Researcher: The target is xanthine phosphoribosyltransferase from Pseudomonadota.

Target sequence: MSEKYYIGWDDFHRHTKKLAGQIKQAGNFNKIVAVSRGGLLPAGIIAYELDIRNCETINMSSYDNNYDRRPDDKIELHADLSGVDEQTLIIDDLSDSGRTFRILRGMFPKAKFVSVYAKPQGAGEVDIYAERLPDEWIVFPWDL

Starting minibinder: SDEDEEEIKEFLKDYLKFFAKVMKLTIKNNKGNPEKIKEFAEFLVEDFLEQKKKFKKKKAKKQ

Modeller: All structures and binding effects here are predicted, not measured.

Researcher: The first candidate is N29M. In binder helix 1, N29 hydrogen-bonds to the target's M107 backbone and rests against P109. What happens?

Modeller: Computed binding goes down sharply, so the starting design remains the current lead. Methionine touches both target residues, but its side chain cannot donate that hydrogen bond, which probably explains the loss.

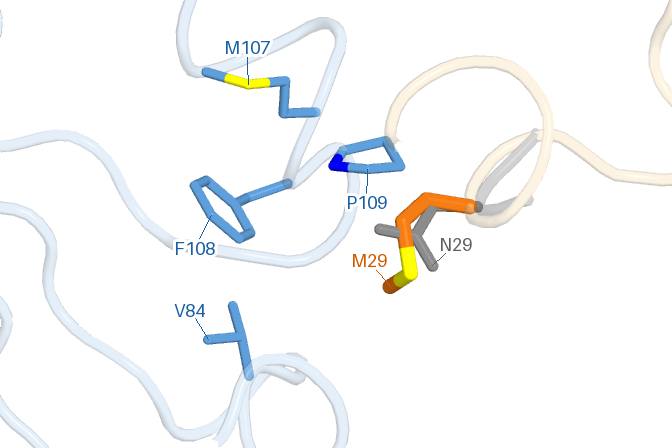
N29M near target V84, M107, F108 and P109, with the old side chain gray, the new one orange and target residues blue. Dashes in these pictures mark polar contacts in a single prediction; some don't hold up in repeat predictions, and the text doesn't count them.

Researcher: What about K21Y, N29F and F43G together? Besides N29, this changes K21, which grazes target I75, and helix 2's F43, which lies against target R102 and I103.

Modeller: The combination is predicted to diminish binding greatly. No reliable bound arrangement emerges, so contacts cannot show which mutation is responsible.

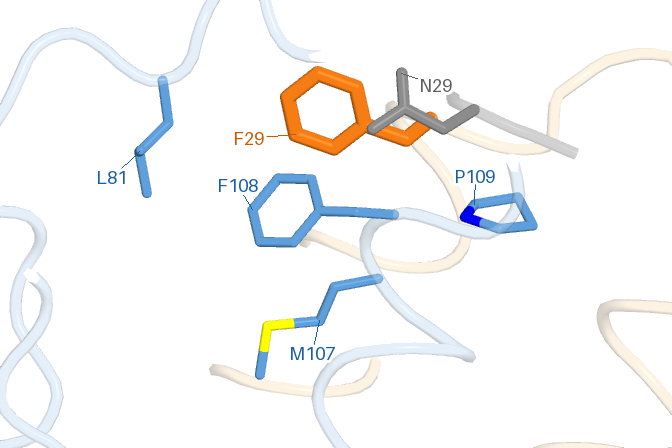
N29F near target L81, M107, F108 and P109.

Researcher: And K21L, L25Q and K54E? K21 skims target I75, L25 in helix 1 meets target M107, and K54 in helix 2 has no lasting contact.

Modeller: Computed binding holds about level, and the mutations are not kept. L21 reaches target L77, Q25 touches target M107 and F108, and E54 stays free. Binder T26 loses its hydrogen bond to the target's G106 backbone. Gains and losses may cancel, or each may matter little.

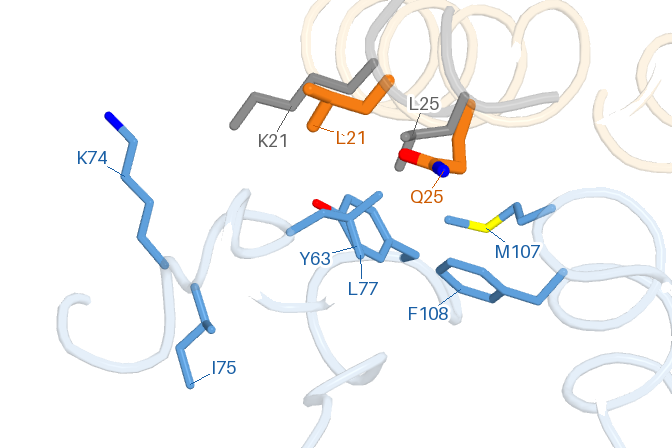
L25Q and K21L near target I75, L77, M107 and F108.

Researcher: In the binder's loop, N30 hydrogen-bonds to the target's G106 backbone. What does N30D do?

Modeller: Computed binding goes down steeply. D30 only brushes target P109, and the binder shifts, gaining helix 1 contacts with target I75 and L77 while N29 leaves P109. Aspartate lacks asparagine's amide donor, so it probably makes a poor partner for a backbone carbonyl.

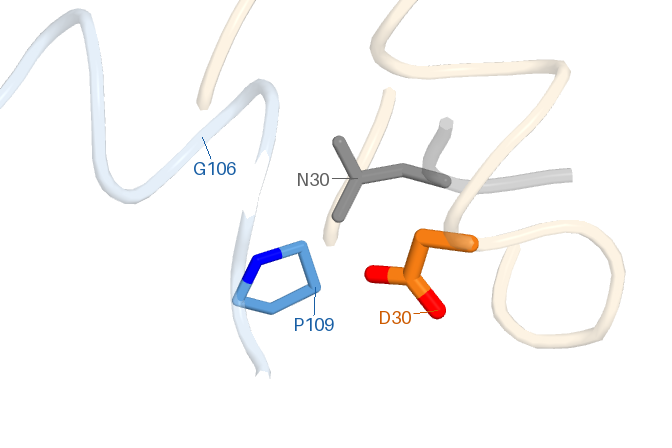
N30D beside target G106 and P109.

Researcher: How about K57R, at a helix 2 position with no consistent target contact?

Modeller: Predicted binding is essentially unchanged, so K57 stays. Arginine preserves the charge and likewise finds no steady partner.

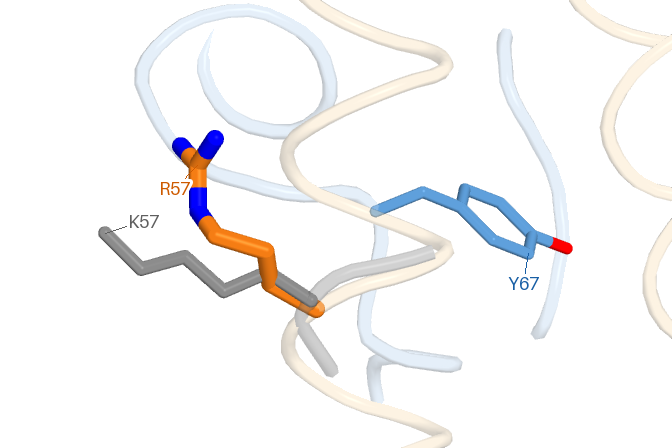
K57R near target Y67.

Researcher: Binder F55, also in helix 2, has no stable contact either. What of F55A?

Modeller: It is predicted to diminish binding. Alanine stays off the target, and the binder repositions, its K62 forming a salt bridge with target D68. The contacts don't explain the decline.

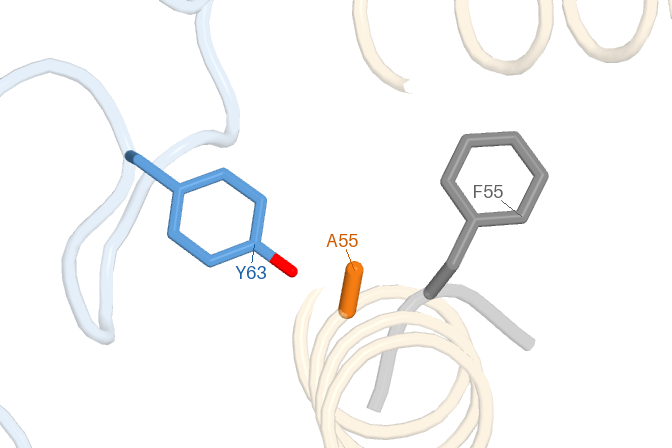
F55A near target Y63.

Researcher: F18 in helix 1 sits against target I75 and I103. How does F18L fare?

Modeller: Computed binding goes down. Leucine keeps I75 but loses I103, suggesting that the larger ring is needed to span these hydrophobic side chains.

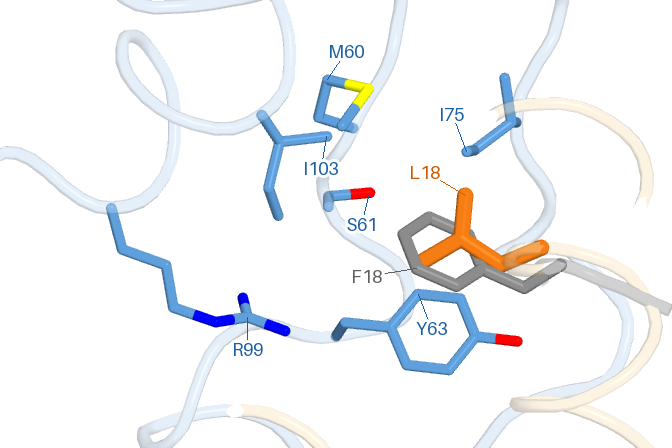
F18L among target M60, Y63, I75 and I103.

Researcher: Earlier in that helix, F11 lightly touches target Y63 and P71. What follows from F11V?

Modeller: That mutation is predicted to diminish binding. Valine meets target N66 and the binder shifts. Its D14 pairs with target R69, while F18 and L25 reach target L77 and A79, respectively. These added contacts leave the loss unexplained.

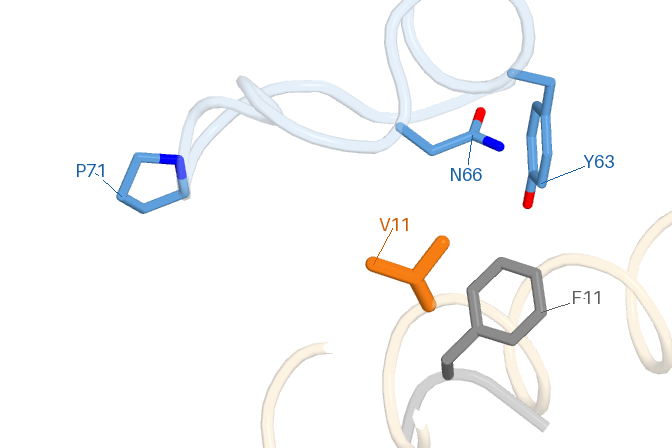
F11V near target Y63, N66 and P71.

Researcher: And F40W? In helix 2, F40 presses on target I103 and G106.

Modeller: Computed binding goes down. Tryptophan retains G106 but loses I103, perhaps because its bulk fits poorly against the target helix. Binder T26 also loses its hydrogen bond, although D14 gains a salt bridge to target R70.

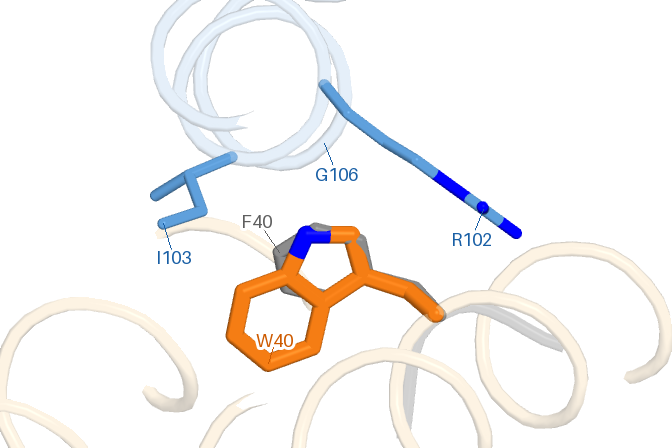
F40W beside target R102, I103 and G106.

Researcher: Another candidate combines K21R, D47F and F55Y. K21 grazes target I75, D47 in helix 2 forms a salt bridge with target R99, and F55 has no regular partner.

Modeller: Computed binding goes down a long way. F47 lies against target R99 and I103, R21 skims target E76, and Y55 remains unengaged. The binder moves, and its Q51 leaves R99. Losing the charge pair is a plausible cause, though D47F is not tested alone.

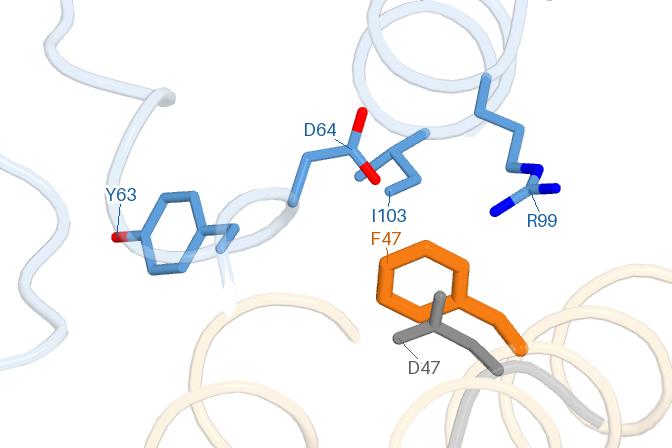
D47F near target Y63, D64, R99 and I103.

Researcher: What about L12T, where helix 1 makes no sustained contact with the target?

Modeller: It is predicted to boost binding, and this candidate becomes the current lead. Threonine makes no steady contact either. The binder settles differently and loses T26's hydrogen bond to target G106, so the contacts offer no clear reason for the gain.

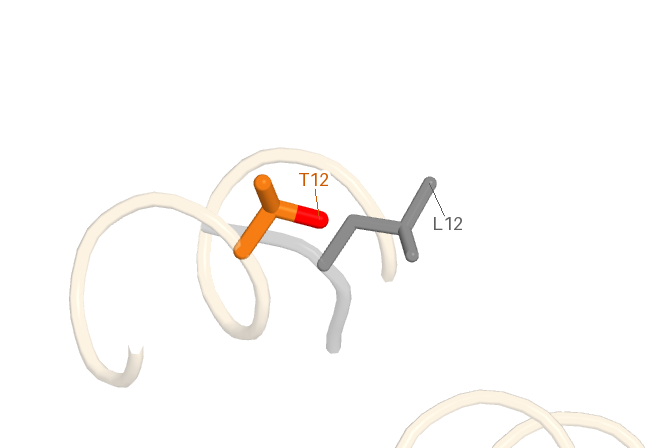
L12T, with no target residue close enough to be drawn.

Researcher: With T12 in place, what does F40Q do to the position resting on target I103 and G106?

Modeller: Computed binding goes up, and Q40 joins the current lead. Glutamine hydrogen-bonds to target R102 and the I103 backbone, while binder L44 gains contact with I103. A slim, flexible amide can apparently satisfy polar groups that neither aromatic side chain engages.

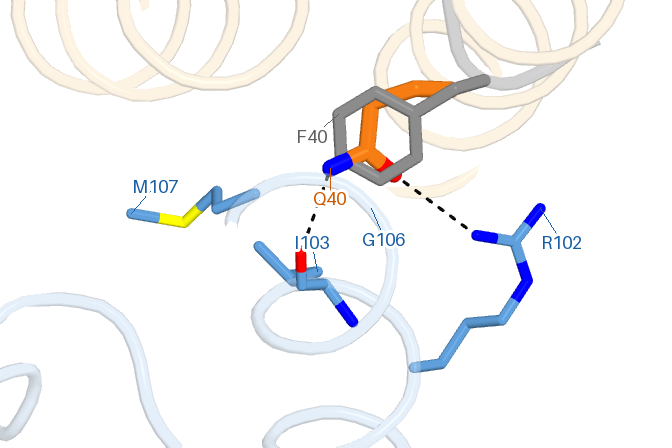
F40Q beside target R102, I103, G106 and M107.

Researcher: Consider F18H, L25E and N29Q. F18 now touches target M60, Y63, I75 and I103. L25 meets target M107, and N29 still bonds to its backbone.

Modeller: Together they are predicted to diminish binding severely. H18 retains only I75, E25 touches target M107 and F108, and Q29 touches target M107 and P109 without the hydrogen bond. Reduced packing, a charge beside hydrophobic residues and the missing bond could all contribute.

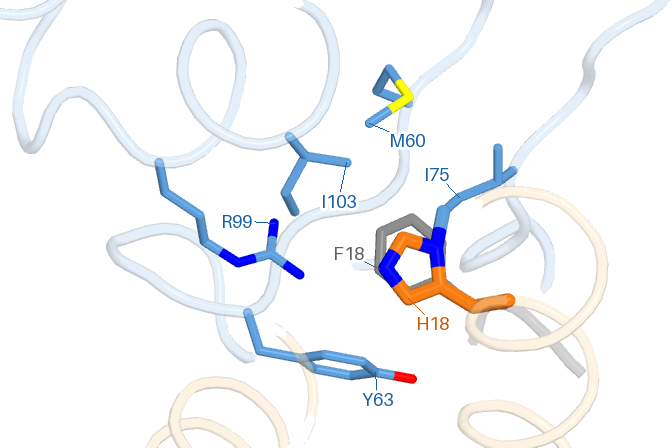
F18H among target M60, Y63, I75 and I103.

Researcher: How about L25I, K54A and K58F? L25 contacts target M107, while in helix 2 K54 now brushes target N65 and K58 forms a salt bridge with target D68.

Modeller: Computed binding goes up, and all three enter the current lead. I25 contacts target M107 and F108, while A54 and F58 both settle against target Y63. Binder F11 also reaches target I75, and the backbone of binder E39 hydrogen-bonds to target R102. Nonpolar packing around the tyrosine may outweigh the lost salt bridge, but no single mutation can take the credit.

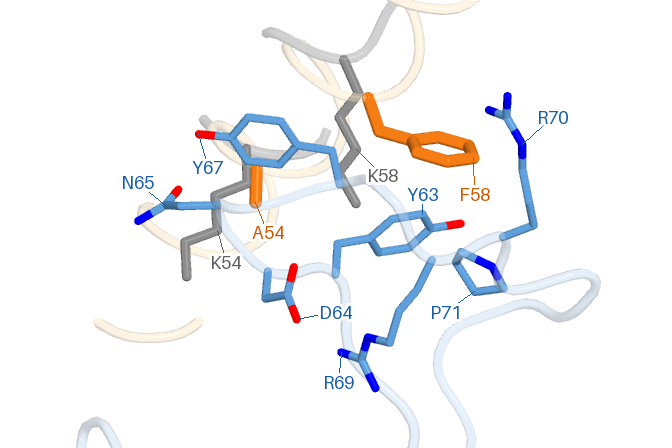
K58F and K54A near target Y63, N65 and Y67, with the old binder laid onto the new pose.

Researcher: With A54 against target Y63, what does A54V change?

Modeller: Computed binding stays about the same, so alanine remains. Valine touches target Y63 and D64, but binder F58 loses Y63, possibly an even trade.

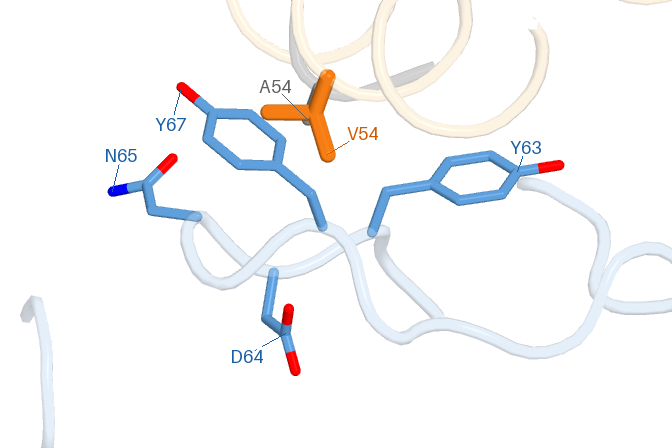
A54V near target Y63, D64, N65 and Y67.

Researcher: And N30Y, A54K and F58D? N30 bonds to the target's G106 backbone, and the other two lean on target Y63.

Modeller: This candidate is predicted to diminish binding. Y30 rests on target G106 and P109 without the bond, while K54 and D58 make no lasting contact. Binder F11 leaves target I75, although T26 regains its hydrogen bond. The lost loop bond and tyrosine packing may both matter.

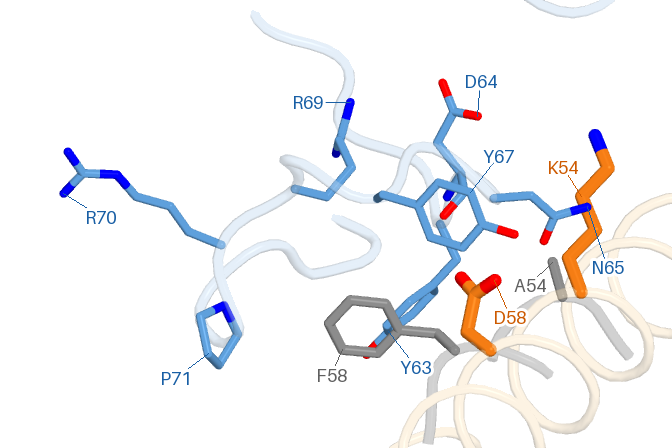
F58D and A54K near target Y63, D64, N65 and Y67.

Researcher: Which design comes out best overall?

Modeller: The one carrying L12T, L25I, F40Q, K54A and K58F. Its computed binding is far above the start's, and its interface is predicted with confidence.

Final sequence: SDEDEEEIKEFTKDYLKFFAKVMKITIKNNKGNPEKIKEQAEFLVEDFLEQKKAFKKFKAKKQ

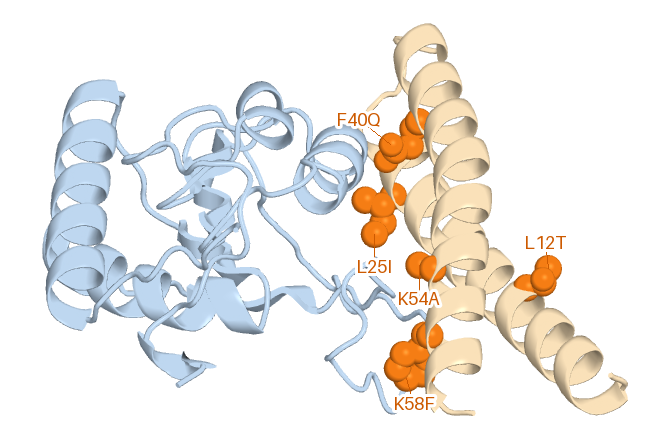
The final complex, with the target pale blue, the binder pale orange and side chains that differ from the start as orange spheres.

Researcher: So what does this target want from a binder?

Modeller: The predictions favor asparagines at binder positions 29 and 30, hydrogen-bonding to the target backbone at M107 and G106. They favor phenylalanine at 18, spanning target I75 and I103, and glutamine at 40, bonding to target R102 and the I103 backbone. Threonine at 12 and phenylalanines at 11 and 55 are preferred for less clear reasons, though both rings touch target Y63 in the final model.

Evidence from combined mutations is less certain. It supports keeping binder D47 paired with target R99 and F43 against target R102 and I103. It also supports nonpolar side chains at 25, facing target M107 and F108, and at 54 and 58, facing target Y63.

The predictions argue against giving up either asparagine's hydrogen bond, shrinking the side chains at 11, 18 or 55, or enlarging position 40 to tryptophan, even when new contacts appear elsewhere.